Target, a STAS domain-containing protein: MTETLLCSSPLHAETTFSMPLSKPNRDLARLDTHWMQSSVAIVSARGEIDTTNASILTAYSLASLARCRGLVLDLACLQFFGAAGFSALCKISVRCAHAGIAWALVPGDAVSLLLRIGDPDGLLPAVDTVSAALVSLKSSASEAGQPEKPCGIGDMG

Starting minibinder: SPYRTVVYFLVEQQPSPKGLESIFGRFTLEDLEGMYRYAKEEMPDTPRIRLILANLEKAIAKKR

Here is the predicted structure of the unmutated complex.
């Protein structure tokens, strides 16, 4: 059986599978991928990201790009996220832009405070939950011109 | 503790006192107090930590 057999998952199928041996030296972080609608990868990280394993986070997240139309990076369960992790986010952002792939970040409490320092202008696509991330990816796929509603208020003095 | 991530980041990035003032202005009183407690109780007594604590004290005082 090839990896293509997983493409036909039902709508409610919550398929989770553990990643291969992308563990750092001391199991500081665990990375998992969950596929939604066969084309959106939800990459989750637990534990700690520091200089010893930030490149593994980058490589793992980017490994899904060839097979997805959207990426959600869920960091809500991380206990620690060092400056090397922030650099990993910037690399992921650049690579998603080059690949034309929409992505979203769920930072959680620890990463959110760090983003207030490192990304004060909100250039990274941070959202509060995985559900909000999935909605944001759907919105970026929609091209329709949005009818403006400012006309509801007559301000033609 | 979410404050471990932030305090460690500040130690690593070594912002100037002006940079620390700007950074701490972006946080709520609750978060500044959490950072202060973490830095005071969990971090070693180094010149960098003392600088961070001093600037946290100033920022906390401004938000009261």

All structures and binding effects described here are computed predictions, not measurements.

## Step 1: Tyr8 and Arg26

The binder's Tyr8 rests on target Phe80, while its Arg26 hydrogen-bonds to the backbone of target Arg116 and Ile117 and lies against Arg116 and Pro120. What happens with arginine in place of Tyr8 and leucine in place of Arg26?

Result: Predicted affinity is much lower, and no reliable bound arrangement emerges. Leucine's side chain cannot form arginine's hydrogen bonds, a plausible cause, though either change could be responsible.

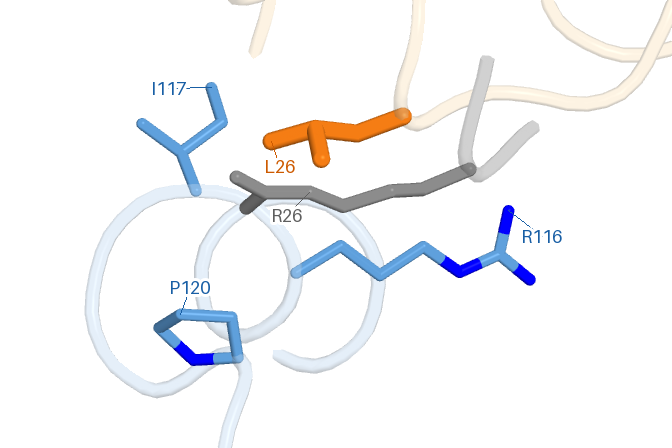
Leucine (orange) in place of binder Arg26 (gray), with target Arg116, Ile117 and Pro120 in blue. Here and below, any dashes link polar atoms that lie close in one sampled model; the text goes by what most predictions agree on, which may be fewer bonds.

## Step 2: Phe9 and Phe27

Binder Phe9 touches target Ala83, Leu114 and Ile117, and binder Phe27, in a loop, touches Leu113, Arg116 and Ile117. How do tyrosine in place of Phe9 and aspartate in place of Phe27 fare?

Result: The modelled interface deteriorates sharply, leaving the binder's position uncertain. Aspartate probably suits this largely hydrophobic patch poorly, since burying a charge is costly.

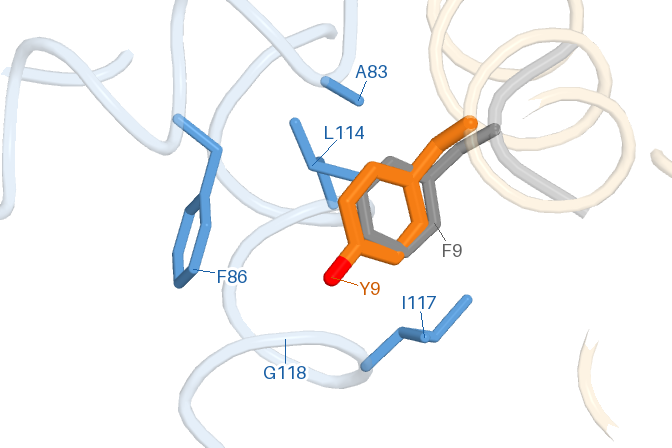
Tyrosine in place of binder Phe9, near target Ala83, Leu114 and Ile117.

## Step 3: Tyr8 and Met35

In the binder, Tyr8 meets target Phe80 from helix 1, while Met35 in helix 3 has no steady target contact. What follows from methionine in place of Tyr8 and isoleucine in place of Met35?

Result: The modelled interface improves, and this design becomes the running best. Met8 still covers Phe80, although binder Thr5 stops packing against target Phe81 and binder Leu10 leaves target Ile117. Position 8 apparently needs no ring, but the contacts do not explain the gain.

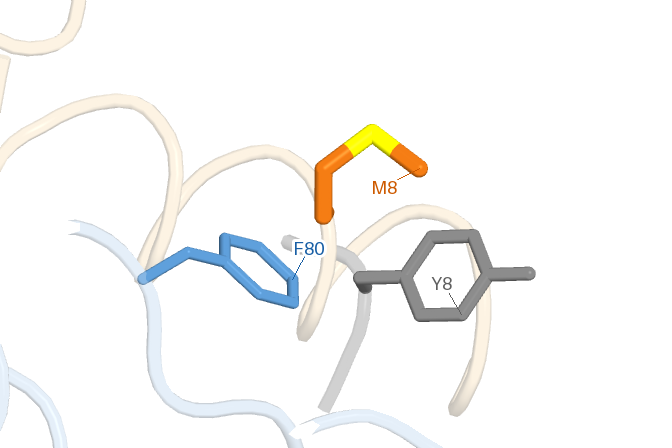
Methionine in place of binder Tyr8, beside target Phe80.

## Step 4: Tyr3 and Val6

Tyr3 and Val6, in the binder's first helix, both lean on target Leu113. What comes of leucine in place of Tyr3 and isoleucine in place of Val6?

Result: The modelled interaction gets much weaker. Ile6 reaches target Leu113, Leu114 and Ile117, and binder Ser1 gains a backbone hydrogen bond with target Gln79, but binder Leu3 and Pro2 lose touch with Leu113. Looser packing there may outweigh the additions.

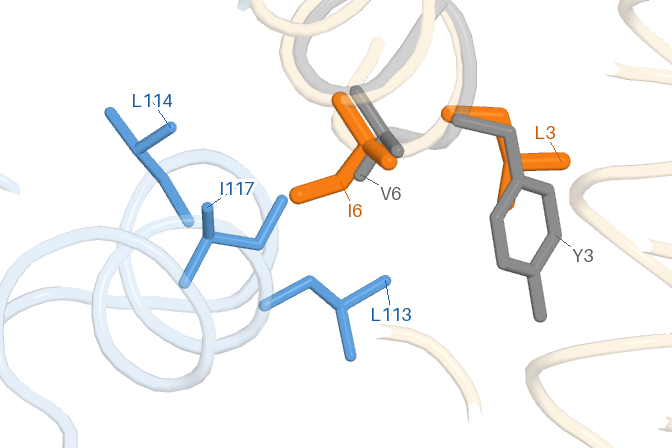
Isoleucine in place of binder Val6 and leucine in place of Tyr3, with target Leu113, Leu114 and Ile117.

## Step 5: Arg4 and Phe27

Binder Arg4 forms a salt bridge with target Glu48 and lies on Phe80; binder Phe27 sits against target Leu113, Arg116 and Ile117. Do asparagine in place of Arg4 and tyrosine in place of Phe27 help or hurt?

Result: Predicted affinity is lower, so neither change is kept. Tyr27 retains the ring's contacts and hydrogen-bonds to the Leu113 backbone, but Asn4 only grazes target Gln79 and Phe80. The missing salt bridge is the likelier cause.

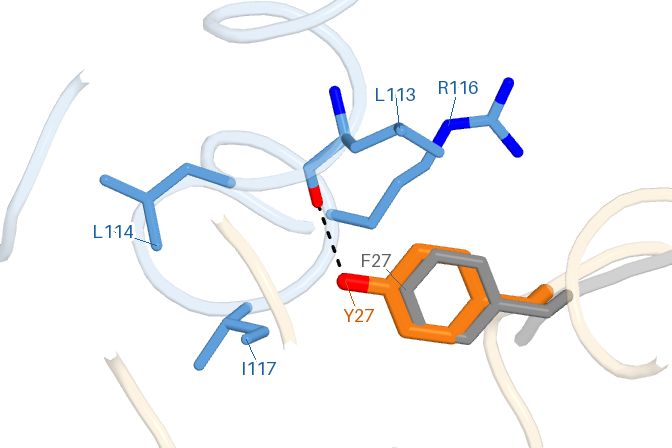
Tyrosine in place of binder Phe27, among target Leu113, Leu114, Arg116 and Ile117.

## Step 6: Arg26, Phe27 and Asp31

The binder's Arg26 hydrogen-bonds to target Arg116 and Ile117, and its Phe27 and Asp31 both touch target Leu113. What about tryptophan in place of Arg26, glutamine in place of Phe27 and tyrosine in place of Asp31?

Result: The combination is predicted to be strongly deleterious, with no convincing complex. Removing arginine's hydrogen-bonding group and the neighbouring ring together probably strips this region of its hold.

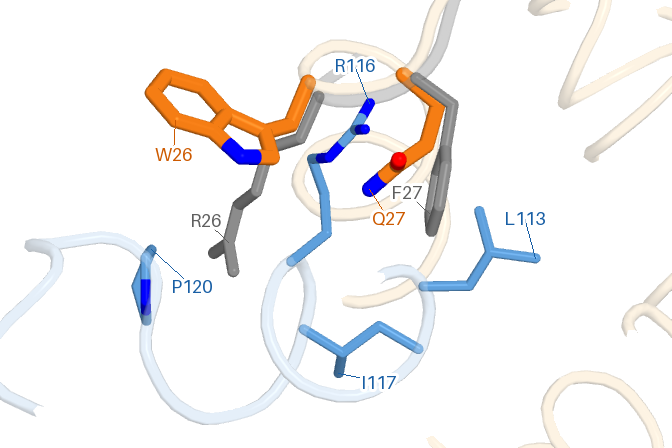
Tryptophan in place of binder Arg26 and glutamine in place of Phe27, overlaid on the earlier pose beside target Leu113, Arg116, Ile117 and Pro120.

## Step 7: Tyr3 and Arg4

Binder Tyr3 contacts target Leu113, and binder Arg4 engages target Glu48 and Phe80. How does the design respond to phenylalanine in place of Tyr3 and tyrosine in place of Arg4?

Result: Its predicted affinity is far lower. Phe3 still meets Leu113 and Tyr4 meets Phe80, but the salt bridge disappears, as does binder Arg26's packing against target Arg116. A neutral ring seems a poor substitute for arginine's charge.

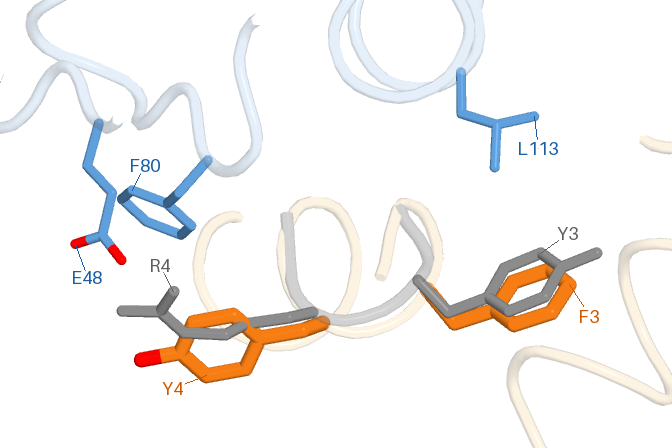
Tyrosine in place of binder Arg4 and phenylalanine in place of Tyr3, with target Glu48, Phe80 and Leu113.

## Step 8: Thr28 and Asp31

Thr28, in a binder loop, brushes target Arg116, while Asp31 in helix 3 rests on target Leu113. What is the effect of proline in place of Thr28 and threonine in place of Asp31?

Result: The modelled interface deteriorates. Both new residues keep the old contacts, yet binder Pro2 loses target Ala110. The local contacts offer no clear explanation.

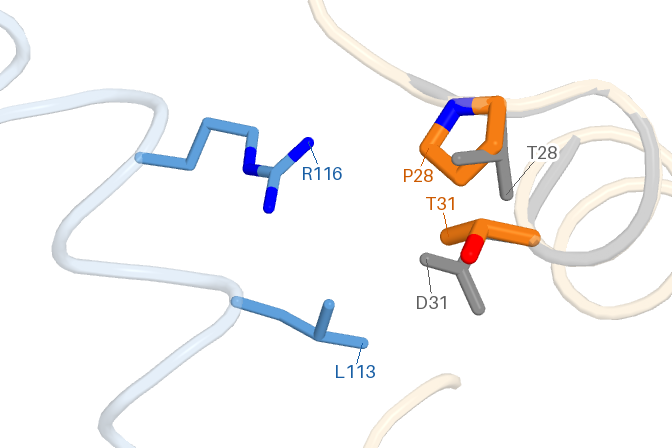
Threonine in place of binder Asp31 and proline in place of Thr28, near target Leu113 and Arg116, with the old binder overlaid on the new pose.

## Step 9: Tyr3, Phe27 and Asp31

These binder residues all gather around target Leu113. What happens with serine in place of Tyr3, valine in place of Phe27 and tryptophan in place of Asp31?

Result: The modelled interaction gets far weaker, and the binder cannot be placed reliably. Trading the rings for small side chains likely uncovers Leu113, and tryptophan apparently cannot compensate.

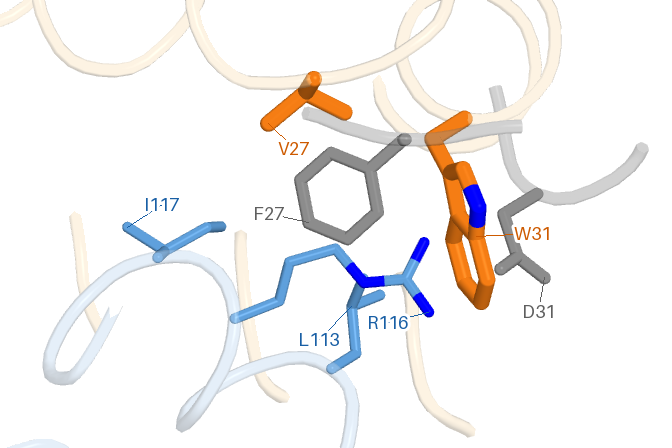
Valine in place of binder Phe27 and tryptophan in place of Asp31, with target Leu113, Arg116 and Ile117.

## Step 10: Arg4 and Glu12

Binder Arg4 pairs with target Glu48 and lies on Phe80, while binder Glu12 only skims target Thr51 and Ala83. Where do valine in place of Arg4 and lysine in place of Glu12 lead?

Result: They are predicted to be highly deleterious. Val4 keeps Phe80 but cannot pair with Glu48, Lys12 hardly reaches Thr51, and binder Arg26 stops packing against target Arg116. The lost salt bridge is again a likely contributor.

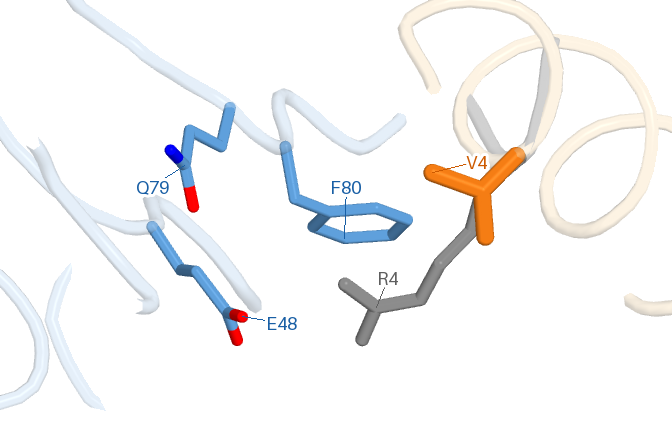
Valine in place of binder Arg4, near target Glu48, Gln79 and Phe80.

## Step 11: Phe9, Ala54 and Arg64

Binder Phe9 nestles against target Ala83, Leu114 and Ile117; binder Ala54 and Arg64 make no lasting target contact. How do tyrosine in place of Phe9, glutamate in place of Ala54 and glutamine in place of Arg64 fare?

Result: Predicted affinity is higher, and all three changes enter the running best. Tyr9 touches the same residues, so contacts do not explain the gain. Its acceptance here points to aspartate as the problem in step 2.

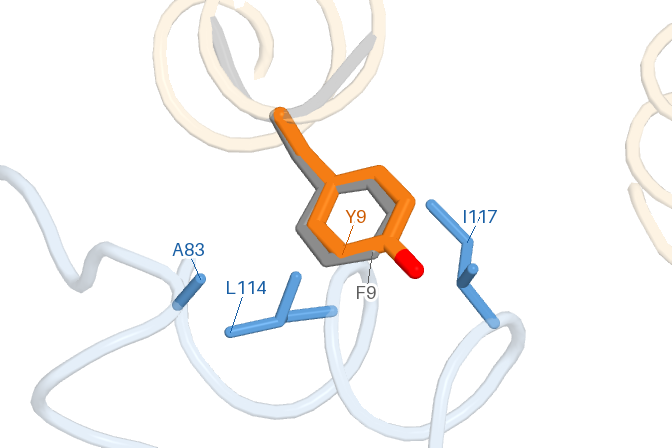
Tyrosine in place of binder Phe9, near target Ala83, Leu114 and Ile117, with the old binder overlaid on the new pose.

## Step 12: Leu20 and Phe27

Leu20, in binder helix 2, has no stable target contact, whereas binder Phe27 covers target Leu113, Arg116 and Ile117. What comes of methionine in place of Leu20 and tyrosine in place of Phe27?

Result: The modelled interaction gets stronger, and both changes join the running best. Tyr27 preserves the ring's packing and adds a hydrogen bond to the Leu113 backbone, though binder Arg26 no longer packs against Arg116. The new bond plausibly helps, but Met20 may contribute too.

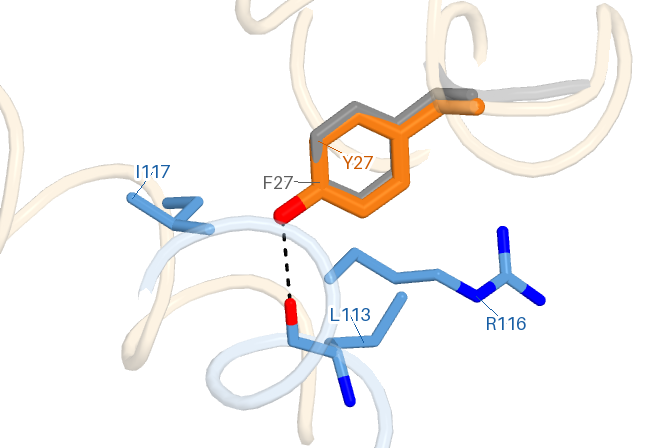
Tyrosine in place of binder Phe27, beside target Leu113, Arg116 and Ile117, with the old binder overlaid on the new pose.

## Step 13: Tyr3 and Val6

Binder Tyr3 and Val6 still share target Leu113. Do alanine in place of Tyr3 and isoleucine in place of Val6 help or hurt?

Result: The modelled interface deteriorates greatly. Ile6 adds target Leu114, but Ala3 makes no steady contact, binder Asp31 leaves Leu113 and binder Thr5 leaves target Ala110. As in step 4, the cause could be the missing ring, crowding by isoleucine, or both.

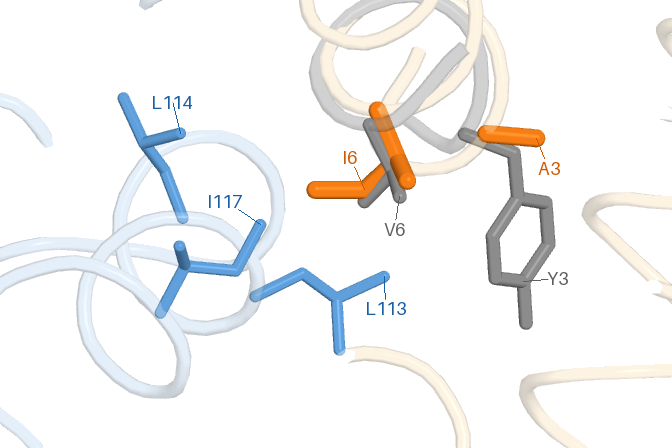
Isoleucine in place of binder Val6 and alanine in place of Tyr3, with target Leu113, Leu114 and Ile117.

## Step 14: Tyr9 and Ile23

Binder Tyr9 now touches target Leu114 and Ile117, and Ile23 in binder helix 2 also meets Ile117. What about phenylalanine in place of Tyr9 and leucine in place of Ile23?

Result: The pair is predicted to be deleterious. Phe9 adds target Ala83 and Met156 and Leu23 keeps Ile117, but binder Arg26 loses its hydrogen bond to the backbone of target Arg116. That bond may matter more than the extra packing.

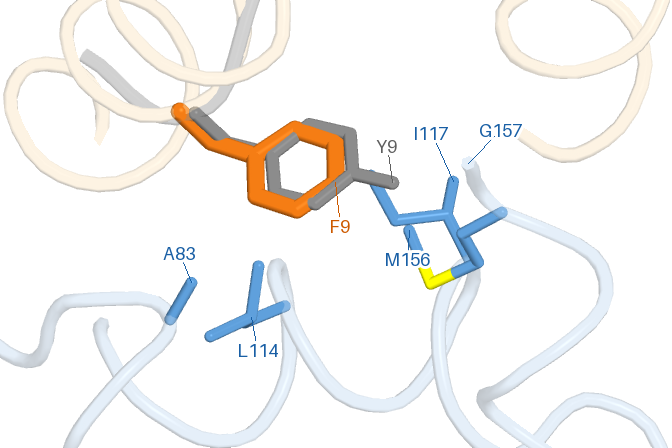
Phenylalanine in place of binder Tyr9, among target Ala83, Leu114, Ile117 and Met156.

## Step 15: Tyr27 and Arg48

Binder Tyr27 hydrogen-bonds to target Leu113 and lies against it, Arg116 and Ile117; the binder's Arg48, in helix 4, has no steady target contact. What follows from phenylalanine in place of Tyr27 and methionine in place of Arg48?

Result: Predicted affinity is lower, and the running best stands. Phe27 keeps the packing without the hydrogen bond, which supports a role for the hydroxyl, although this step does not isolate it.

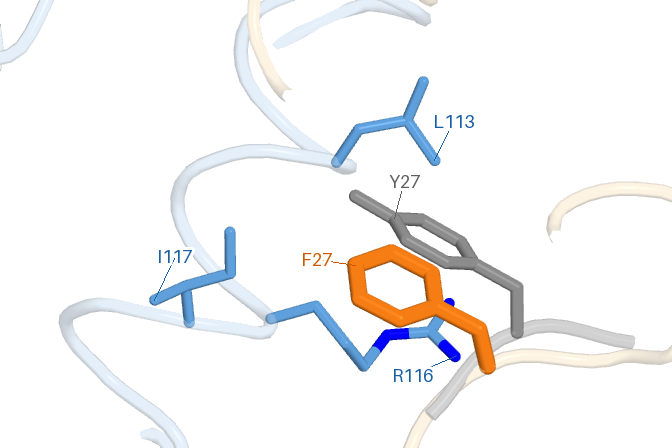
Phenylalanine in place of binder Tyr27, with target Leu113, Arg116 and Ile117.

## Step 16: Ser1, Arg4 and Arg48

In the binder, Ser1 grazes target Gln79, Arg4 engages target Glu48 and Phe80, and Arg48 lacks a steady target partner. How do leucine in place of Ser1, lysine in place of Arg4 and tyrosine in place of Arg48 fare?

Result: The modelled interaction gets much weaker. Neither Leu1 nor Tyr48 settles on the target, and Lys4 touches Phe80 without forming the salt bridge. Positive charge alone seems insufficient, perhaps because lysine lacks arginine's reach and broad tip.

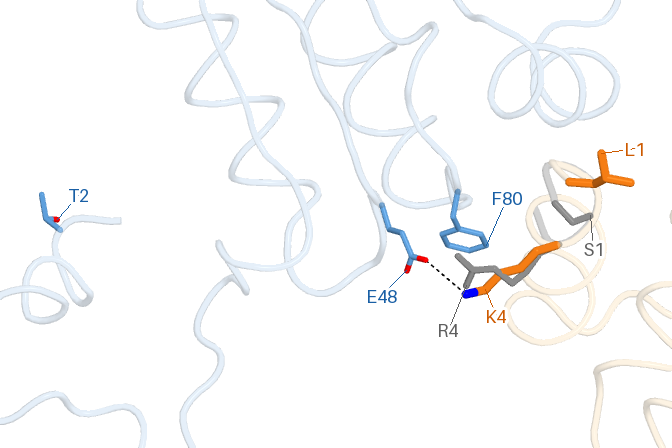
Lysine in place of binder Arg4 and leucine in place of Ser1, with target Thr2, Glu48 and Phe80.

## Step 17: Thr5, Gln14 and Tyr27

Binder Thr5 hydrogen-bonds to the backbone of target Phe81 and touches Ala110 and Leu114; binder Tyr27 bonds to target Leu113, and binder Gln14 has no lasting contact. What happens with lysine in place of Thr5, methionine in place of Gln14 and methionine in place of Tyr27?

Result: Predicted affinity is far lower, with no dependable binding geometry. Lysine may be too long and charged for threonine's niche, and methionine lacks tyrosine's ring and hydroxyl.

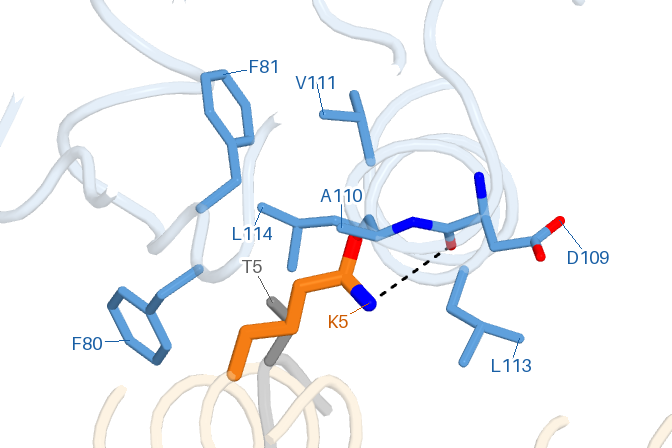
Lysine in place of binder Thr5, near target Phe81, Ala110 and Leu114.

## What the predictions favor

The overall best design comes from step 12: SPYRTVVMYLVEQQPSPKGMESIFGRYTLEDLEGIYRYAKEEMPDTPRIRLILENLEKAIAKKQ

It carries Met8, Tyr9, Met20, Tyr27, Ile35, Glu54 and Gln64. Its predicted affinity is much higher than the starting design's, and its interface is modelled with confidence.

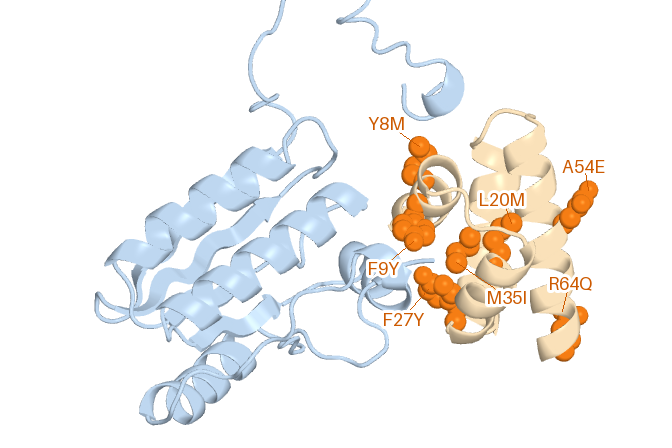
The final complex, with the target pale blue, the binder pale orange and the changed side chains as orange spheres.

The predictions favor a binder that covers the target's hydrophobic Leu113, Leu114 and Ile117 while hydrogen-bonding to nearby backbone. Binder Pro2, Tyr3, Val6, Tyr9, Ile23 and Asp31 supply that cover. Tyrosine at 27 both packs and bonds, while the small Thr5 and the long Arg26 also reach the target's backbone. Beside target Phe80, the favored binder residues are methionine at 8 and arginine at 4, the only residue tried there that pairs with target Glu48.

Because changes come in groups, these individual preferences remain inferences. The predictions argue against replacing binder Arg4, Thr5 or Arg26, removing the ring at 27, or shrinking Tyr3 while enlarging Val6, even when new contacts appear in exchange.